Designing a minibinder against a GFA family protein from Sphingomonadaceae

Target sequence: MTIEGGCRCGATRYAIAADHIDAIYCCHCTDCQRWSGSAFSEQAVVRENAISATGPVIEFTLTTPSGAQSHQRACGVCHNRLWNSNSSRPGIVTVRAGTLDHNRTLTPRAHIWTKSKQPWVVLPNDVPAFEENAPIAEFTAILTR

Starting binder sequence: SEDDMDFDKDEADDPDDPEFIEFREEMKEEHARAKSLEYKTLFFTLYKIAVKSFHNPKFRFDQ

In silico complex, binder last:
């Protein structure tokens, strides 16, 4: 079964070999605000082997605040960022959840870096929230539960 | 495949740490409940990252 998405202009499409996408989180850090152009970035975590794309894809690399290499994939026409891999997290990619076709049903399992959350955003009481990074062990358990 | 998912061959910095042992047992239980090979494979991929980073205070997942 596949779950599909694409860029704003329609030139680049991707497919994820999965029955569902549950490992979803929102990052409220100021870097994620800037690169998403929004109050936060909603990310879906998937296996790198599960995603494939058609249409023009450009790639570029950023150095993260922790010193890791973030490898970004974007539409080659409209430059909508679609997914990225990270040298510190081999085997997974994070997908911009807003680029999924059926994104209305997505429910984030965690919020991180809420210390820089825009004040107007109200978070659900029953979803874990972390002022900075979540501890990796706890974050893994939350995302995969 | 599921046969490649060996939780007892982890590469933790301190595999005898009681907190790490508890984490590993919790992850084994969550993995056993997974209903698909795709979910089990994602779970194990994240578990391996978490093991290598368990005792690393500089690790960040937000990028």
């Amino acid at each position: 079964m596949t779950i599909e998405g694409g860029c704003r202009c329609g030139a680049t499409r991707y497919a994820i070999a999965a029955d569902h996408i549950d490992a979803i989180y929102c990052c409220h850090c100021t870097d994620c605000q800037r690169w998403s152009g929004s109050a936060f970035s909603e990310q879906a975590v998937v296996r790198e082997n599960a995603i494939s794309a058609t249409g023009p894809v450009i790639e570029f690399t950023l150095t993260t605040p922790s010193g890791a290499q973030s490898h970004q994939r974007a539409c080659g026409v409209c430059h909508n960022r679609l997914w990225n891999s990270n040298s510190s997290r081999p085997g997974i990619v994070t997908v911009r959840a807003g680029t999924l076709d059926h994104n209305r049903t997505l429910t984030p399992r965690a919020h991180i870096w809420t210390k820089s959350k825009q004040p107007w955003v109200v978070l659900p009481n029953d979803v874990p929230a972390f002022e900075e990074n979540a501890p990796i062990a706890e974050f893994t358990a939350i995302l995969t539960r | 495949s599921e046969d490649d998912m060996d939780f007892d061959k982890d590469e933790a910095d301190d595999p005898d740490d009681p907190e790490f042992i508890e984490f590993r047992e919790e992850m084994k239980e969550e993995h056993a409940r997974a209903k698909s090979l795709e979910y089990k494979t994602l779970f194990f991929t994240l578990y391996k990252i978490a093991v290598k980073s368990f005792h690393n205070p500089k690790f960040r997942f937000d990028q």

All structures and binding outcomes here are predicted by computation, and none is measured in an experiment.

Trial 1. Problem: The starting binder is the first template, the design to beat. Its loop residue F61 lies against target Y25, V45, R89, I92, F139 and L143 and forms a backbone hydrogen bond to Y25, while E38 in helix 2 grazes target A17 and R47. How does E38A+F61P fare? Solution: It underperforms the template in silico and is dropped. No reliable pose emerges. Losing the well-surrounded aromatic ring is the likelier cause, though the two changes are not tested separately.

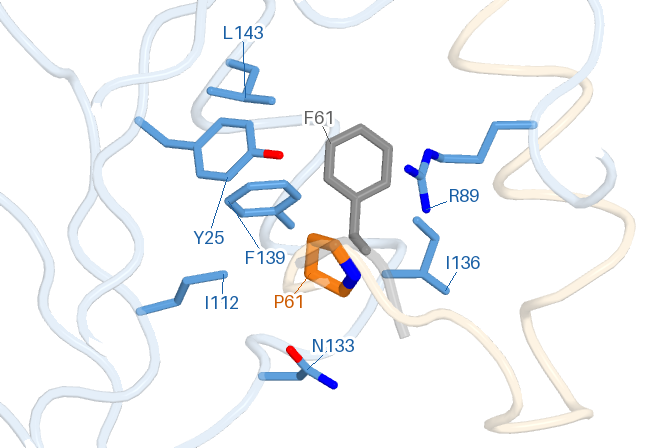
F61P near target Y25, R89, F139 and L143, with the old side chain gray, the new one orange and target residues blue. Here and below, any dashes link polar atoms that lie close in one sampled model; the discussion ignores those that don't recur across predictions.

Trial 2. Problem: F23, in binder helix 1, rests on target A137. What does F23W do? Solution: The variant matches the template in silico and is not kept. W23 also rests on A137, so the larger ring appears to fit without finding another partner.

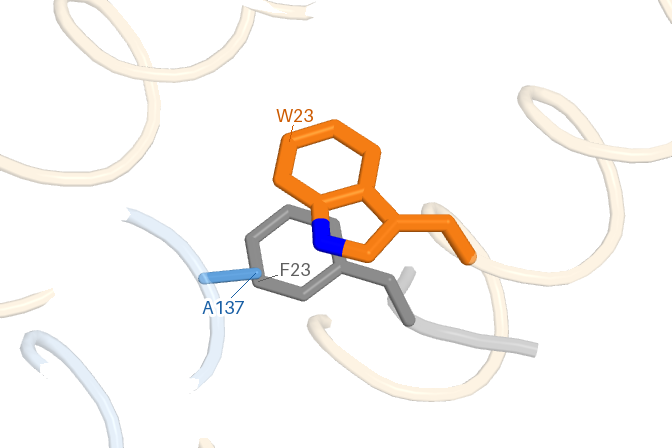
F23W beside target A137.

Trial 3. Problem: Binder T41 in helix 2 touches target R47, and loop residue F61 sits among target Y25, V45, R89, I92, F139 and L143. What follows from T41R+F61W? Solution: This pair outperforms the template in silico and replaces it. W61 contacts target R89, A134, I136 and F139, hydrogen-bonds to the backbone of A134, and bonds through its own backbone to Y25, R89 and N133. R41 still touches target R47, bringing two positive charges close. The tryptophan, with its broad ring and hydrogen-bond donor, is the more plausible contributor, but its effect is not isolated.

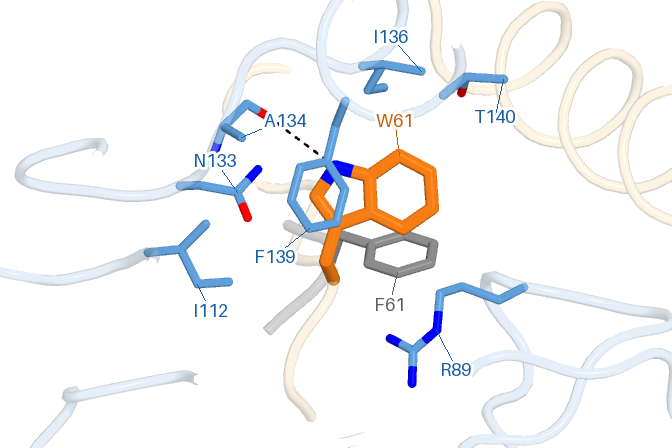
F61W among target R89, N133, A134, I136 and F139.

Trial 4. Problem: M27 in binder helix 1 touches target T140, while W61 lies against target R89, A134, I136 and F139. How does M27H+W61R compare? Solution: It underperforms in silico by a wide margin, and the template stays. The binder cannot be placed with confidence. Arginine would bring positive charge into a largely nonpolar site beside target R89, and the more polar histidine may add to the cost.

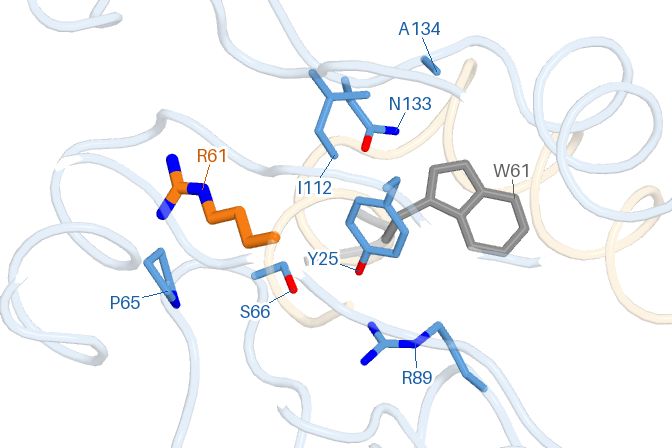
W61R, with the variant laid onto the template's pose, near target Y25, R89, N133 and A134.

Trial 5. Problem: Binder M27 contacts target T140, and L42 in helix 2 leans on target strand residues V46 and R47. What happens with M27S+L42V? Solution: The variant heavily underperforms the template in silico and is set aside. There is no dependable pose to inspect. Both changes shorten nonpolar side chains, which may loosen the packing of both helices against the target.

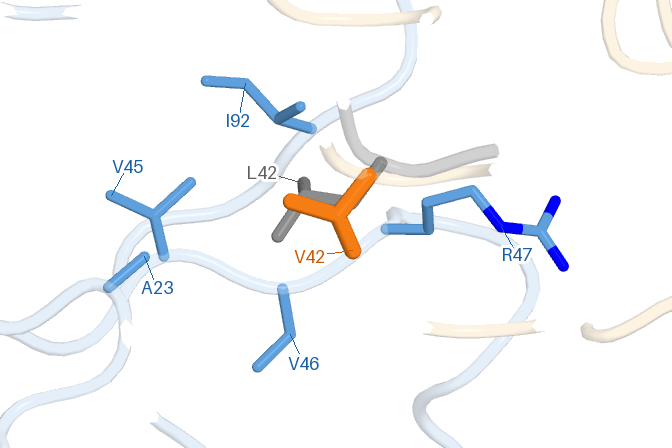
L42V near target V45, V46, R47 and I92.

Trial 6. Problem: E30 in binder helix 1 sits against A141 on a target helix. What is the effect of E30I? Solution: In silico it outperforms the template, and the change carries forward. I30 touches target A141 and T144, and binder Y39 gains a hydrogen bond to target D22. A branched hydrocarbon probably suits the methyl groups of alanine and threonine better than a carboxylate, which prefers water.

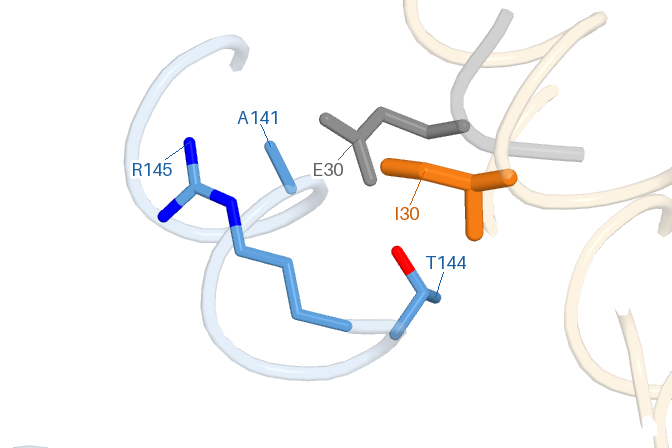
E30I beside target A141, T144 and R145.

Trial 7. Problem: Binder T45 in helix 2 meets target G91 and I92. W61 lies against target R89, I136 and F139, with backbone hydrogen bonds to Y25 and N133. Where does T45L+W61I land? Solution: It greatly underperforms the template in silico and is discarded. L45 adds contact with target R47, but I61 keeps only I136 and F139, and binder M27, Y39 and I49 also lose contacts. Position 61 seems to need a flat ring as well as nonpolar character, although L45 may share the blame.

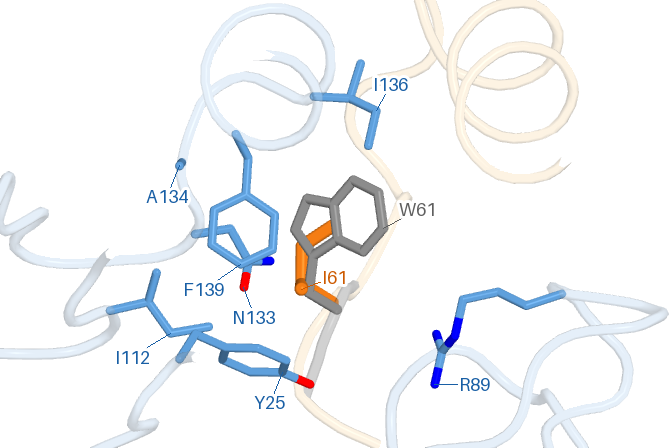
W61I among target Y25, R89, N133, I136 and F139.

Trial 8. Problem: Binder F23 now covers A137 and T140 on the target helix. How does F23E fare? Solution: The change underperforms sharply in silico, so F23 stays. E23 makes no lasting contact, binder M27 loses target T140 and T144, and binder I30 loses target A141. Since tryptophan is tolerated here, a large nonpolar side chain probably helps seat helix 1 in a way that glutamate cannot.

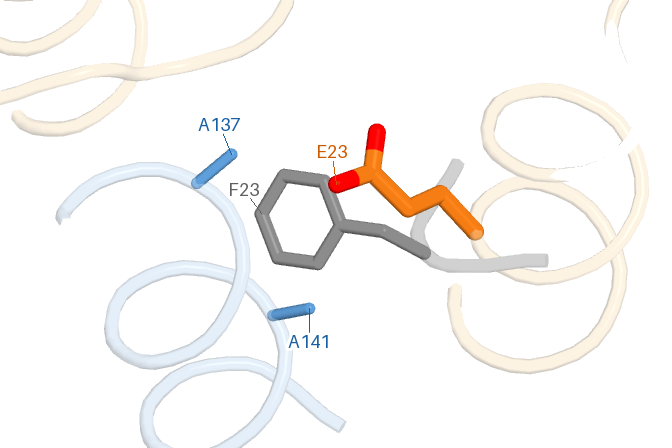
F23E, with the old binder laid onto the new pose, near target A137 and A141.

Trial 9. Problem: In binder helix 2, F43 touches target T144 and S53 just brushes target I136. What comes of F43I+S53N? Solution: The variant outperforms the template in silico and takes its place. I43 still touches T144, and N53 only skims target S88 and I136. Binder M27 trades target T144 for A141, S36 gains a hydrogen bond to target H20, and Y39 exchanges its bond to target D22 for one to the L143 backbone. Binder F59 loses target S88. The helices may settle more favorably, but neither change can be credited alone.

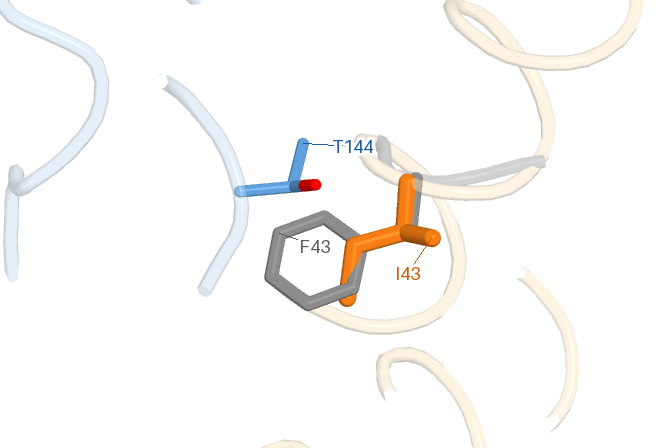
F43I beside target T144.

Trial 10. Problem: E22 in binder helix 1 has no stable contact with the target. Does E22A matter? Solution: It ties with the template in silico and is not adopted. A22 makes no stable contact either, which likely explains why removing the charge has so little effect.

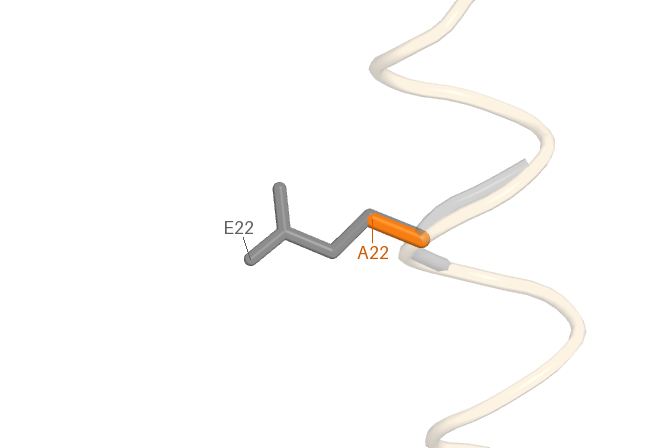
E22A, with no target residue close enough to draw.

Trial 11. Problem: Binder E38 now touches target A18 and forms a salt bridge with R47, while binder I43 rests on target T144. How does E38D+I43A compare? Solution: The pair underperforms in silico, leaving the template in place. Both shorter residues keep those partners. However, binder Y39 loses its hydrogen bond to the target T144 backbone and L42 loses target V45, even as W61 regains a bond to the target A134 backbone. Shorter reach at either position may disturb neighbors along helix 2.

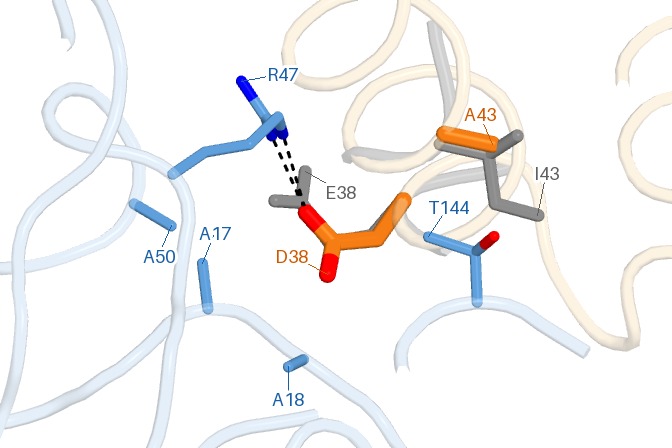
E38D+I43A with target A18, R47 and T144.

Trial 12. Problem: Binder E19, in helix 1, lacks a consistent target partner. What does E19D do? Solution: The result is level with the template in silico, and E19 remains. D19 keeps the charge and also lacks a partner, so the interface presumably feels little difference.

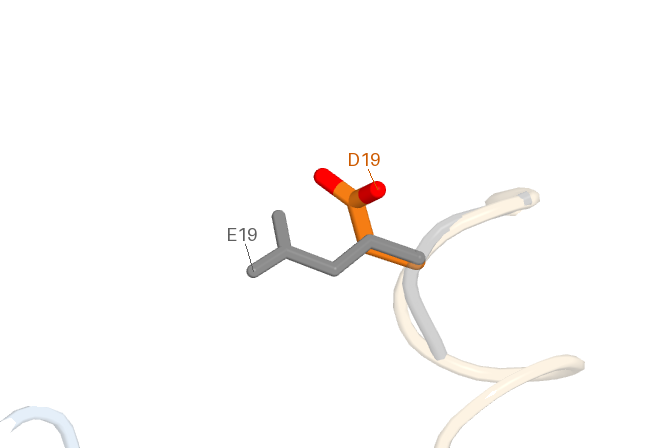
E19D, with no target residue within drawing range.

Trial 13. Problem: D10 lies in a binder loop and makes no persistent target contact. What happens with D10V? Solution: It outperforms the template in silico and becomes the new one. V10 makes no persistent contact either, yet binder F59 regains target S88, and W61 picks up target Y25 and V45. The effect appears indirect, and the contacts do not explain how it arises.

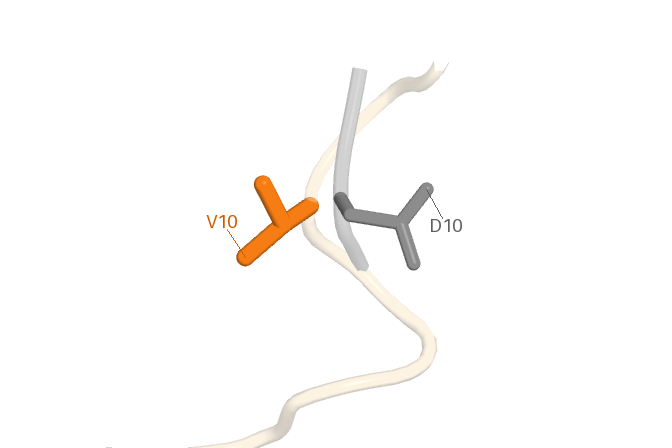
D10V, with no target residue near enough to show.

Trial 14. Problem: I49 in binder helix 2 nestles against target R89, P90 and I92. How does I49Y fare? Solution: Tyrosine underperforms isoleucine in silico and is not retained. Y49 touches target S88, R89 and I92 but leaves P90. Binder Q63 gains target P65, while binder T45, F59 and W61 lose target G91, S88 and Y25, respectively. The ring may be too bulky for this target loop, nudging nearby binder residues away.

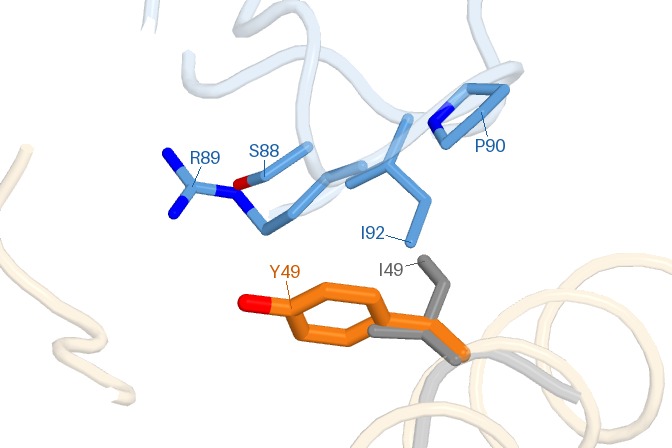
I49Y against target S88, R89, P90 and I92.

Trial 15. Problem: Binder L46 in helix 2 contacts target V45 and I92. Binder loop residue F59 contacts target S88, R89 and I136, with a backbone hydrogen bond to N133. What follows from L46Q+F59L? Solution: In silico the pair underperforms by a large margin, and the template stands. Q46 touches target I92 and I136, and L59 retains only I136. Binder F23 and A50 also lose contacts, though W61 gains a hydrogen bond to target Y25. A polar amide on a nonpolar patch and the loss of a ring beside R89 are both plausible causes.

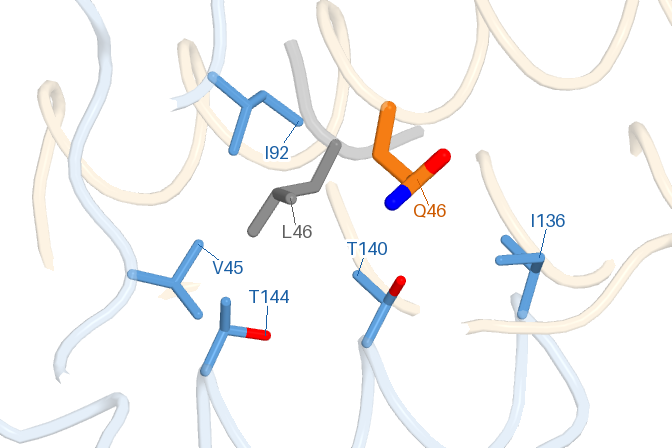
L46Q among target V45, I92, I136 and T140.

Trial 16. Problem: Binder loop residue K35 touches target H20 and forms a salt bridge with D22. What is the effect of K35T? Solution: It performs on a par with the template in silico and is left out. T35 holds neither contact, and binder S36 loses its hydrogen bond to target H20. These polar interactions may add little because water competes for them.

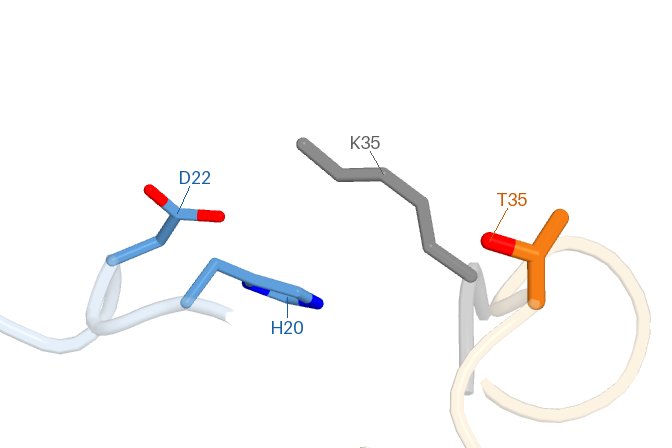
K35T near target H20 and D22.

Trial 17. Problem: R60, in the binder's terminal loop, lies along target S66, W113 and N133, with a backbone hydrogen bond to R89. How does R60T compare? Solution: The two are about even in silico, so the template keeps R60. T60 preserves the backbone bond and the N133 contact, while binder Q63 loses a backbone bond to target N86. The main chain seems to matter more here than the long side chain.

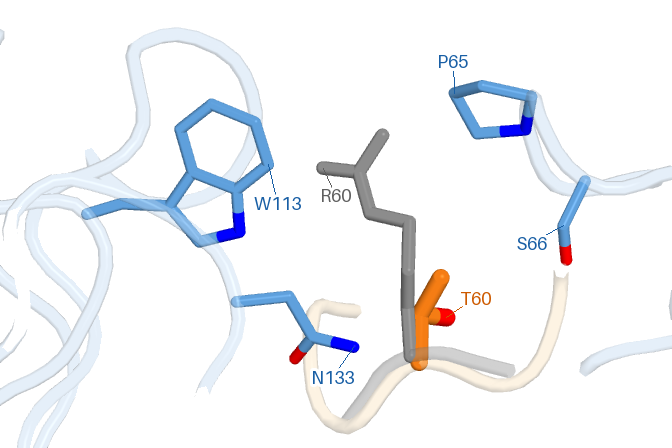
R60T near target P65, S66, W113 and N133.

Trial 18. Problem: Binder loop residue D62 hydrogen-bonds to target T64 and S66, and through its backbone to R89. What does D62L do? Solution: The variant underperforms the template in silico and is dropped. The pose shifts, with L62 touching target F139 and bonding through its backbone to Y25. Contacts along binder helix 1 move toward target I136 and A137, and E26 loses its salt bridge to target R145. Leucine's side chain cannot accept hydrogen bonds, which probably releases the binder's tail from its polar site.

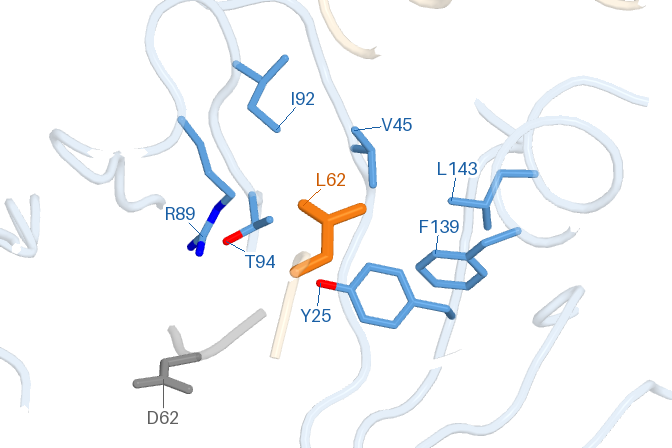
D62L, with the old binder laid onto the new pose, near target Y25, V45, R89 and F139.

The best design overall comes from trial 13 and carries D10V+E30I+T41R+F43I+S53N+F61W. It far outperforms the starting binder in silico, and its interface is predicted with confidence.

Final binder sequence: SEDDMDFDKVEADDPDDPEFIEFREEMKEIHARAKSLEYKRLIFTLYKIAVKNFHNPKFRWDQ

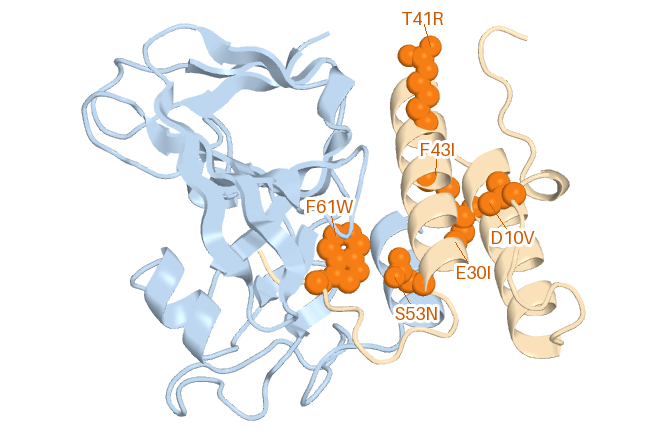
The whole final complex, with the target pale blue, the binder pale orange and side chains that differ from the start as orange spheres.

The predictions favor a binder that lays two nonpolar helix faces on this target and adds an aromatic tail with a polar tip. In helix 1, they favor an aromatic residue at 23, isoleucine at 30 and probably methionine at 27, together covering target A137, T140, A141 and T144. In helix 2, aliphatic L42, L46 and I49 cover the target around V45 and I92, and I43 meets target T144.

In the tail, the favored designs place F59 and W61 against target R89 and its nonpolar neighbors, although the evidence for both rings comes from paired changes. Binder D62 supplies hydrogen bonds to target T64 and S66. Binder Q63 and Y39 also form modelled hydrogen bonds, but neither is varied.

The predictions disfavor glutamate at binder position 23, a bulky ring at 49 and leucine at 62. Paired changes also caution against removing the ring at 59 or 61, putting polar residues at 27 or 46, and trimming E38, L42 or I43. Binder positions 19, 22, 35 and 60 tolerate the replacements tried, while position 10 shows that a residue with no lasting target contact can still influence predicted binding.